# Nanobody design against a NifU-like protein

The target was the NifU-like protein from [Eubacterium] brachy.

Target sequence: MGETINNIKAILDQIRPFLQRDGGDIEFVEYIEDKKTVVVKLQGACSGCPGAQMTLKGVVENVMKEALPEDVQYVEAVAF

Starting nanobody, numbered sequentially along the chain: QVQLVESGGGLVQAGGSLRLSCAVSGRLSPGAVIGWFRQAPGKEREFVATIYWYVGRTLYADSVKGRFTISRDTAKNMVFLQMNSLKIEDTALYYCAVDQDGDSSGDTSPSAFDYWGQGTQVTVSS

The predicted pose of the binder on its target:
């Protein structure tokens, strides 16, 4: 559990420079183990563009599934 | 343990192209970064290109930007370096390397990489 969350955060940290170049950001919110779901918060320019949000969520989800196939299947974004 | 085996080096005329391959065996961490480095005779090992294994983000040395392309196939555990418009100055022993910890602030120093291959020689002639 703790190792899985650390790996999730490491992947998110590697993605953040892509988003920060365009004025956006992504933050880890929680990991729901029994649903294999990572919850994130999209911020900045990304939060104001729903089409970009859906594409970015899909990209993050694909990376997570490939890197952590036994632990992650879904990525969900929340607006705070 | 990670093991790396480079291939694809050889002799090529200036202006030509080569494609290097790096076979990776063993388990890569989720944050792993793979790099190509090179060492010319009498010089220190220098950064050429890196790729974040799962994220796919790439970085290039200024001297190779626009001429070299790093890529990977995560299903086959392979990393590639496509080298176009080769110059005599590109002559070197090319190494594949892995940094299992991956730092987003830039993995361009040889000291950041944990595992290294034996290298493949690239010789560019006029």
């Amino acid at each position: 559990m703790g190792e899985t969350i650390n790996n999730i955060k490491a992947i998110l940290d590697q993605i953040r420079p892509f988003l920060q170049r365009d004025g956006g950001d992504i933050e880890f919110v929680e990991y729901i183990e029994d649903k294999k779901t990572v919850v994130v918060k999209l911020q900045g320019a990304c939060s104001g563009c729903p089409g970009a949000q859906m594409t970015l969520k899909g990209v993050v989800e694909n990376v997570m599934k490939e890197a952590l196939p036994e632990d992650v299947q879904y990525v969900e974004a929340v607006a705070f | 343990q990670v093991q790396l085996v480079e291939s694809g080096g050889g002799l090529v005329q200036a202006g030509g192209s080569l494609r290097l391959s790096c076979a990776v065996s063993g388990r890569l961490s989720p944050g792993a970064v793979i790099g190509w480095f090179r060492q010319a005779p009498g010089k220190e090992r220098e950064f050429v290109a890196t790729i974040y294994w799962y994220v796919g983000r790439t970085l290039y040395a200024d001297s190779v930007k626009g001429r070299f392309t790093i890529s990977r196939d995560t299903a086959k555990n392979m990393v590639f370096l496509q080298m176009n418009s080769l110059k005599i100055e590109d002559t070197a022993l090319y190494y594949c390397a892995v940094d299992q910890d991956g730092d987003s602030s830039g993995d361009t120093s040889p000291s950041a990489f944990d595992y290294w291959g034996q290298g493949t020689q690239v010789t560019v002639s006029s």

All structures and binding changes described here are computed predictions, not experimental observations.

## The binder's three loops

The first step made the replacement S104N in CDR3. The starting design had no reliable placement on the target, so Ser104 had no identifiable partners. Predicted affinity following S104N turned out essentially unchanged. The slightly larger polar side chain left the placement just as uncertain, and the starting design remained the incumbent, the best design so far.

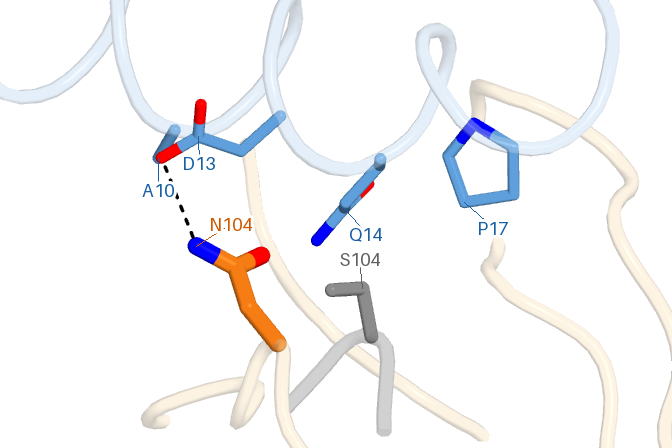
S104N near the target's Ala10, Asp13, Gln14 and Pro17, with the old side chain gray, the new one orange and target residues blue. Each close-up shows one of several predicted models, with close polar atoms joined by dashes; the discussion ignores those that don't recur across predictions.

The next step paired P30H in CDR1 with R57A in CDR2, both at positions without established contacts. Together they rendered the binder less sticky toward the target in the prediction, and were dropped. No convincing pose emerged, and the cost could not be divided between losing a rigid proline and losing a long, charged arginine.

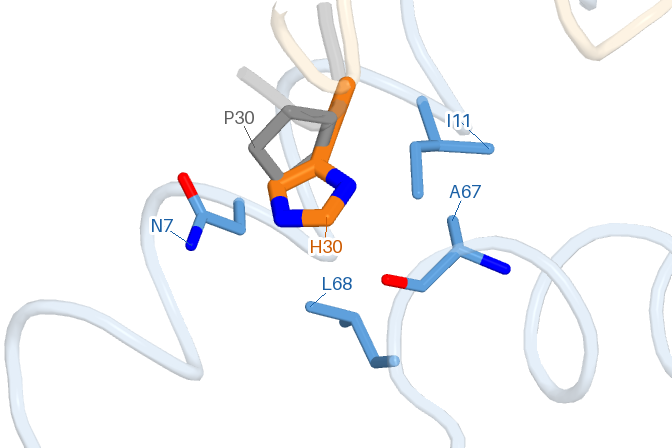
P30H with the target's Asn7, Ile11, Ala67 and Leu68.

Y54F removed the hydroxyl from Tyr54 in CDR2, whose partners were likewise unknown. It was worth a look because even this small change impaired predicted binding. The hydroxyl may have been useful, but the pose remained uncertain and no contact could confirm that. Tyr54 stayed.

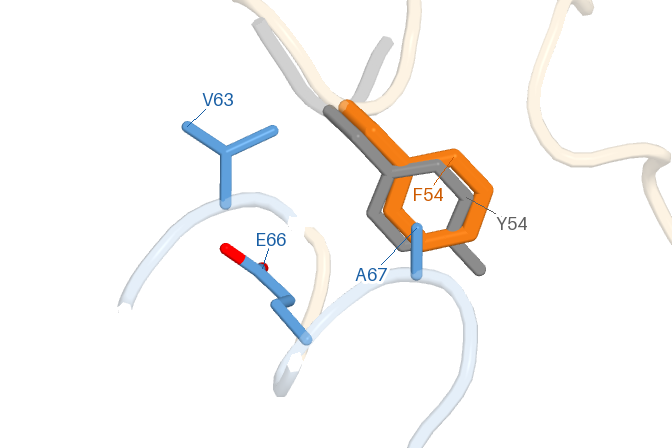
Y54F with the target's Val63, Glu66 and Ala67.

Y52S shortened another CDR2 tyrosine with no defined contacts. Predicted affinity turned out higher, and this variant became the incumbent. The binder now took a credible pose, with Ser52 resting against the target's Gln14. Perhaps the tyrosine, with a hydroxyl projecting from the end of its ring, had reached too far for the loop to settle there.

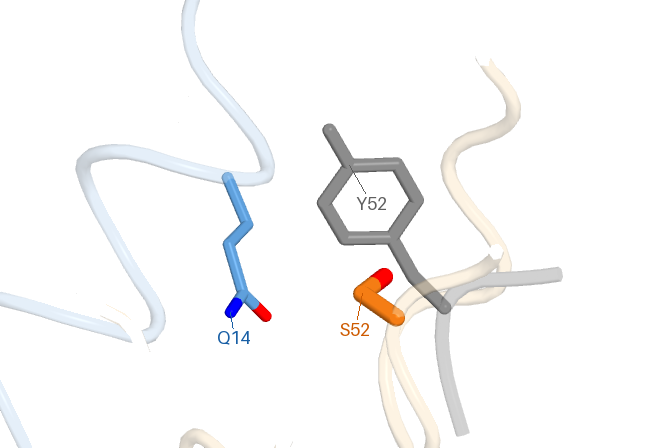
Y52S beside the target's Gln14.

## CDR1 and CDR2 against the target's helices

Y54P replaced the binder's Tyr54, which in the incumbent lay against the target's Glu66 and Ala67. The replacement rendered the modelled binder far less sticky and was discarded. No dependable pose remained. Proline removes the broad aromatic surface and restricts the backbone, and either effect could have unseated CDR2.

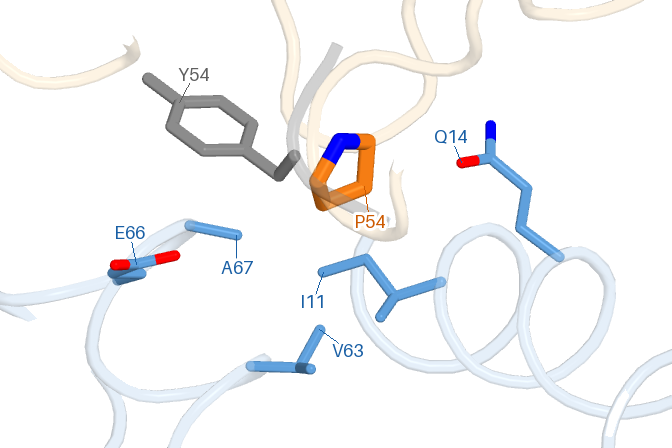
Y54P with the target's Ile11, Gln14, Val63, Glu66 and Ala67.

P30T and G31Y changed neighbors in CDR1. Pro30 had nestled against the target's Asn7, Ala67 and Leu68, while the backbone of Gly31 hydrogen-bonded to Gln14. The pair merited attention because it severely impaired predicted binding, leaving the incumbent in place. The pose became uncertain. Threonine may have loosened the loop, or tyrosine may have crowded the helix; the step did not separate these possibilities.

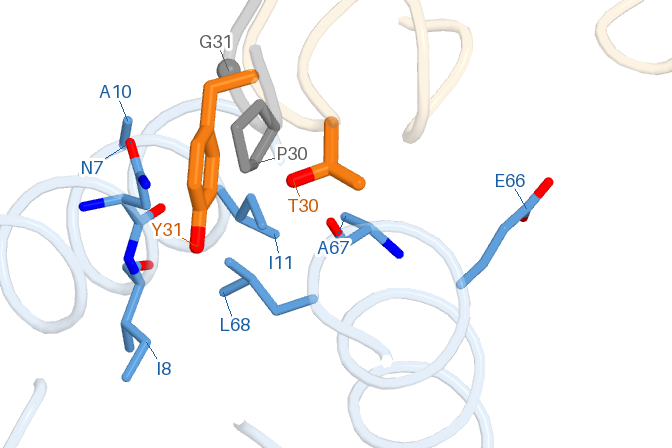
P30T and G31Y laid onto the earlier design's pose, with the target's Asn7, Ile8, Ala10, Ile11, Glu66, Ala67 and Leu68.

V55F enlarged a CDR2 residue that sat against the target's Ile11, Gln14 and Ile15. Computed affinity turned out much lower, so Val55 was retained. The variant had no reliable placement. Although phenylalanine suits isoleucine neighbors chemically, its ring probably needed more room than this largely hydrophobic patch offered.

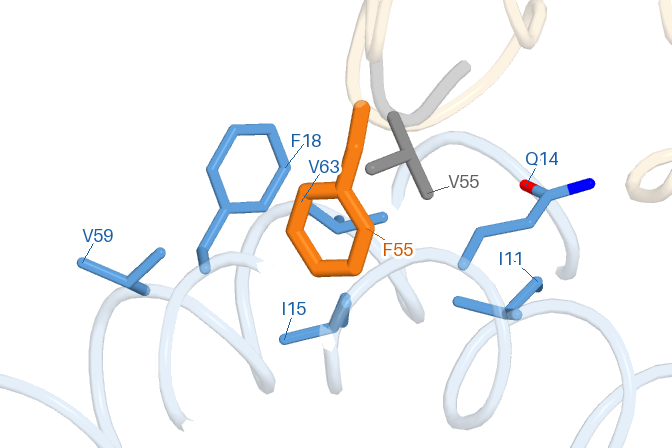
V55F laid onto the earlier design's pose, with the target's Ile11, Gln14, Ile15, Phe18, Val59 and Val63.

S52F came with S105N in CDR3. Ser52 had touched the target's Gln14, whereas Ser105 had no consistent partner. The combination left the binder no more or less sticky in the prediction and was not adopted. Phe52 also packed against Gln14, and Asn105 found no steady contact. Elsewhere, the binder's Arg57 gained a hydrogen bond to the Gln14 backbone and its framework residue Thr74 met Glu66, without a net benefit. Since a ring could fit at position 52, the earlier difficulty with tyrosine may have involved its hydroxyl more than its bulk.

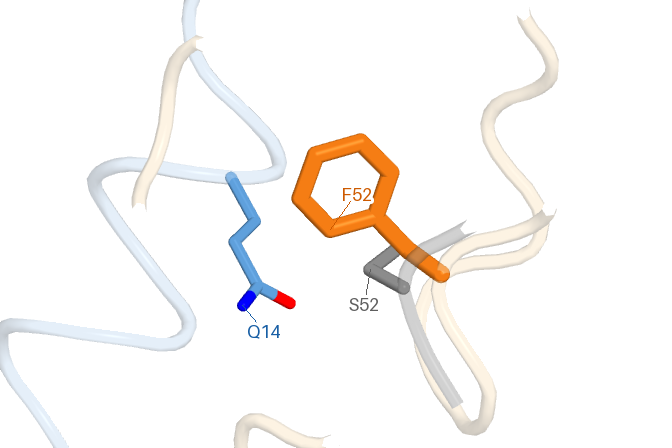
S52F beside the target's Gln14.

P30E changed only Pro30, the binder's contact with Asn7, Ala67 and Leu68 of the target. It was informative because it sharply impaired predicted binding, and it was rejected. The model no longer placed the binder with confidence. A flexible, charged side chain was probably a poor substitute for a compact ring beside alanine and leucine.

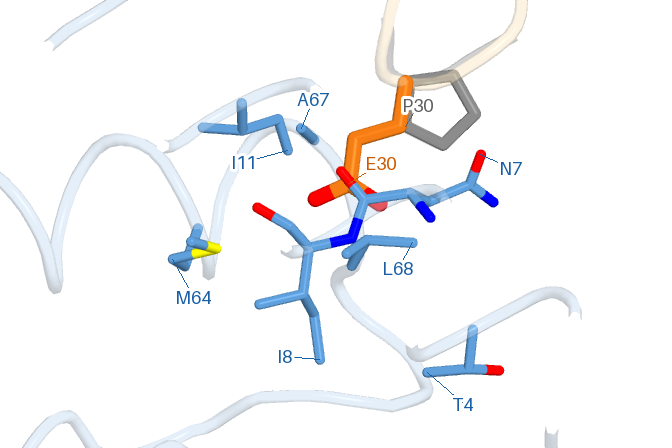
P30E laid onto the earlier design's pose, with the target's Thr4, Asn7, Ile8, Ile11, Met64, Ala67 and Leu68.

V33S replaced a CDR1 valine that only grazed the target's Gln14. Predicted affinity turned out lower, and Val33 stayed. The pose lost its definition, which so marginal a contact did not explain. Valine may instead have supported the binder's own loops.

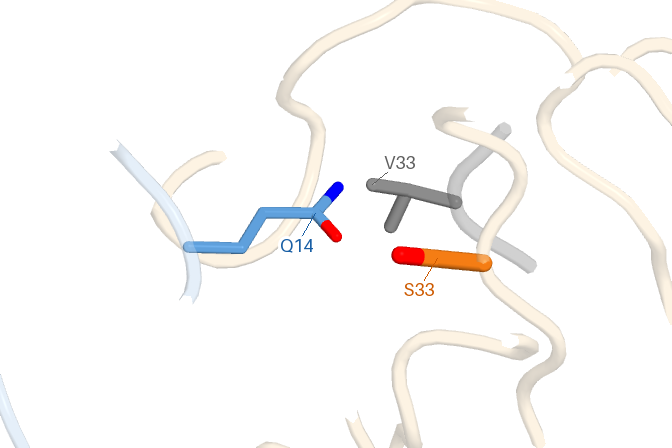
V33S near the target's Gln14.

G31S and Y54A were introduced together, altering the residue whose backbone bonded to the target's Gln14 and the ring that covered Glu66 and Ala67. They rendered the binder far less sticky in the model, and neither was kept. No trustworthy pose survived. Losing the ring was a plausible cause, given the other results at position 54, but a contribution from Ser31 could not be excluded.

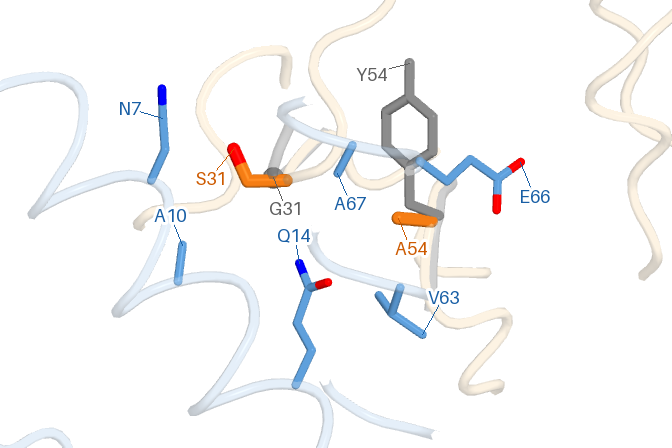
G31S and Y54A laid onto the earlier design's pose, with the target's Asn7, Ala10, Gln14, Val63, Glu66 and Ala67.

G31V put a branched side chain on Gly31, which had held the target's Gln14 through its backbone. It deserved a look because it improved predicted binding, and it joined Y52S in the new incumbent. Val31 kept the hydrogen bond and added packing against Ala10, while Ser52 slipped to only a glancing contact with Gln14. The gain probably came from covering a small nonpolar surface or steadying the loop. It also showed that glycine was not essential here, although the earlier tyrosine and serine variants, each carrying a second replacement, could not be judged on their own.

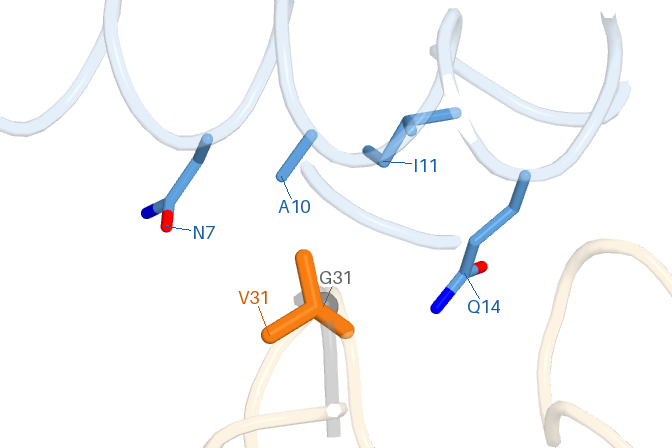
G31V with the target's Asn7, Ala10, Ile11 and Gln14.

P30I was combined with G56W in CDR2. Pro30 still lay against the target's Asn7, Ala67 and Leu68, and Gly56 just brushed Phe18. Computed affinity turned out far lower, and the incumbent stood. The variant could not be placed reliably. Isoleucine kept the hydrophobic character of proline but not its backbone constraint, while tryptophan added great bulk where there had been none. Either could have been responsible.

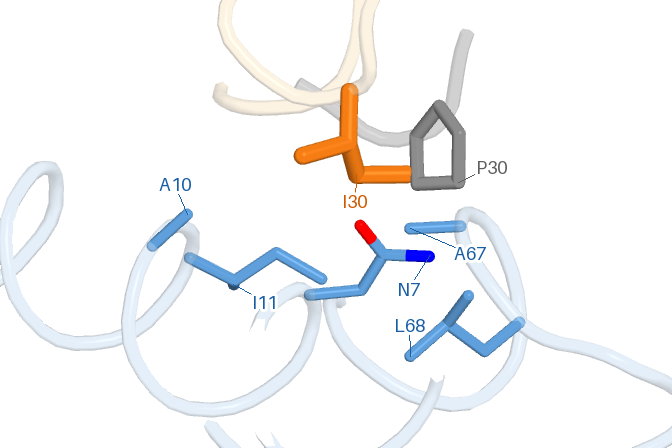
P30I with the target's Asn7, Ala10, Ile11, Ala67 and Leu68.

## Around the target's Gln14 and its helix

S52P replaced Ser52, by then in only faint contact with the target's Gln14. It rendered the binder much less sticky in the prediction and was set aside. The pose again became uncertain. With so little direct contact to lose, the likelier cause was distortion of CDR2, since proline restricts the backbone and lacks an amide hydrogen.

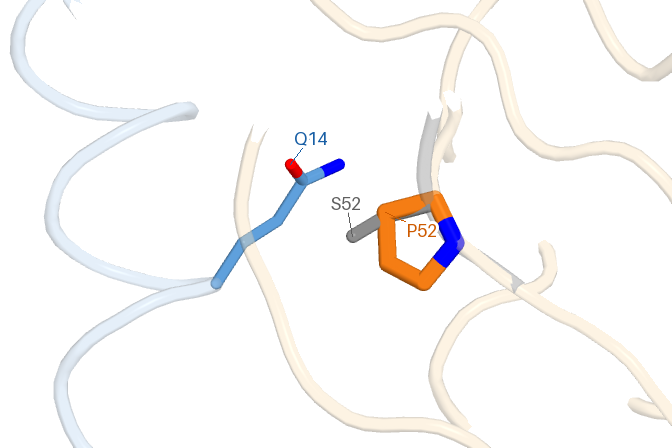
S52P laid onto the earlier design's pose, beside the target's Gln14.

S52F was then paired with G102R in CDR3. Both Ser52 and Gly102 had only skimmed the target's Gln14. The pair was worth examining because it improved predicted binding, and both replacements entered the incumbent. Phe52 packed against Gln14. Arg102 formed a salt bridge with the target's Glu3, hydrogen-bonded to Asn7 and lay along Asn6 and Ala10. The binder's Arg57 gained a hydrogen bond to the Gln14 backbone, Ser105 also bonded to Gln14, and Val31 lost its packing on Ala10.

Arginine suited this stretch of helix, offering a long stem for packing and a positive tip for the acidic and amide side chains. That made it an attractive explanation, especially as S52F had brought no gain alongside S105N. Neither replacement was tested alone, however, so the credit belonged to the pair.

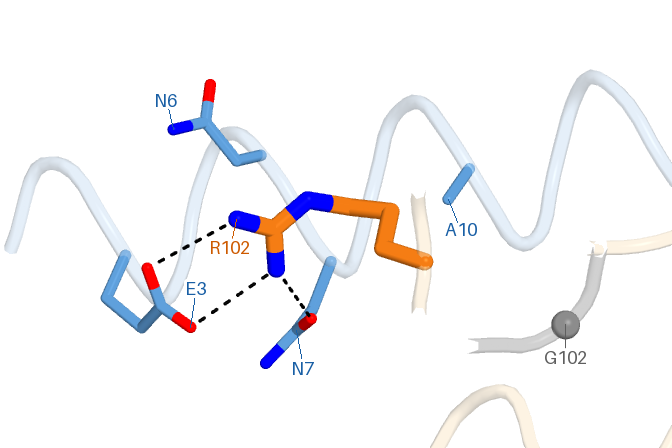
G102R, with the old binder laid onto the new pose, beside the target's Glu3, Asn6, Asn7 and Ala10.

F52K exchanged the ring packed against the target's Gln14 for a flexible, positively charged chain. Predicted affinity turned out far lower, and Phe52 was kept. No convincing pose remained. Lysine probably brought a charge into a sheltered spot without a good partner, whereas the tolerated serine and phenylalanine were both neutral.

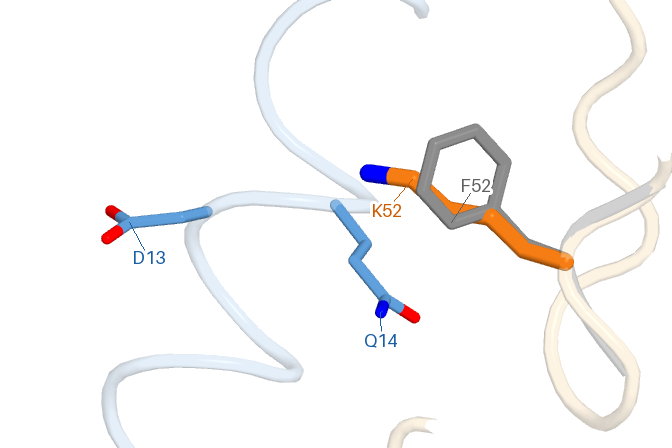
F52K laid onto the earlier design's pose, with the target's Asp13 and Gln14.

P30R placed a positive charge where the binder's Pro30 met the target's Asn7, Ala67 and Leu68. It rendered the modelled binder far less sticky and was not carried forward. The placement was once more unreliable. Because glutamate had fared similarly, the sign of the charge seemed less important than the loss of a small, rigid, nonpolar residue.

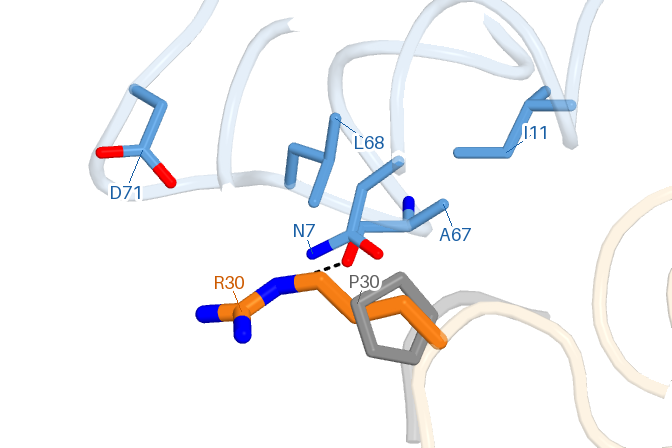
P30R with the target's Asn7, Ile11, Ala67, Leu68 and Asp71.

## The interface as a whole

The best design carried G31V, Y52F (by way of serine) and G102R. It was predicted to bind far better than the start, although its modelled interface was only moderately certain.

Final sequence: QVQLVESGGGLVQAGGSLRLSCAVSGRLSPVAVIGWFRQAPGKEREFVATIFWYVGRTLYADSVKGRFTISRDTAKNMVFLQMNSLKIEDTALYYCAVDQDRDSSGDTSPSAFDYWGQGTQVTVSS

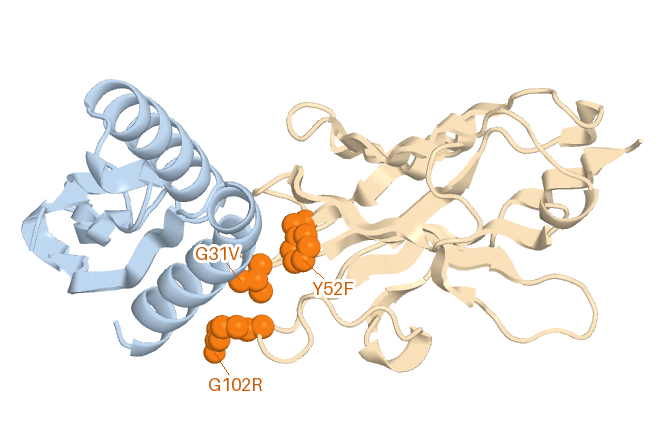
The final complex, with the target pale blue, the binder pale orange and side chains that differ from the start shown as orange spheres.

The predictions favored a binder that surrounded the target's Gln14. That residue made hydrogen bonds with the binder's Val31 backbone and Ser105, accepted another from Arg57 through its own backbone, and packed against Phe52 and Val55. Valine was preferred to glycine at position 31. Position 52 accommodated neutral serine or phenylalanine, while the original tyrosine fared worse than serine.

Around this center, the predictions favored close-fitting side chains: proline at binder position 30 against Asn7, Ala67 and Leu68; tyrosine at 54 against Glu66 and Ala67; and compact valine at 55 against Ile15 and Phe18. The binder's Arg57 extended the packing over Pro17 and Phe18, and its Thr74 hydrogen-bonded to Glu66, though neither was tested alone. Toward the start of the helix, a long, positive side chain at 102 complemented Glu3, Asn6, Asn7 and Ala10, with its benefit predicted only in company with Phe52.

The predictions argued against either charge at binder position 30, proline or lysine at 52, proline or loss of the hydroxyl at 54, a bulky ring at 55, and serine in place of Val33, even though that valine hardly touched the target.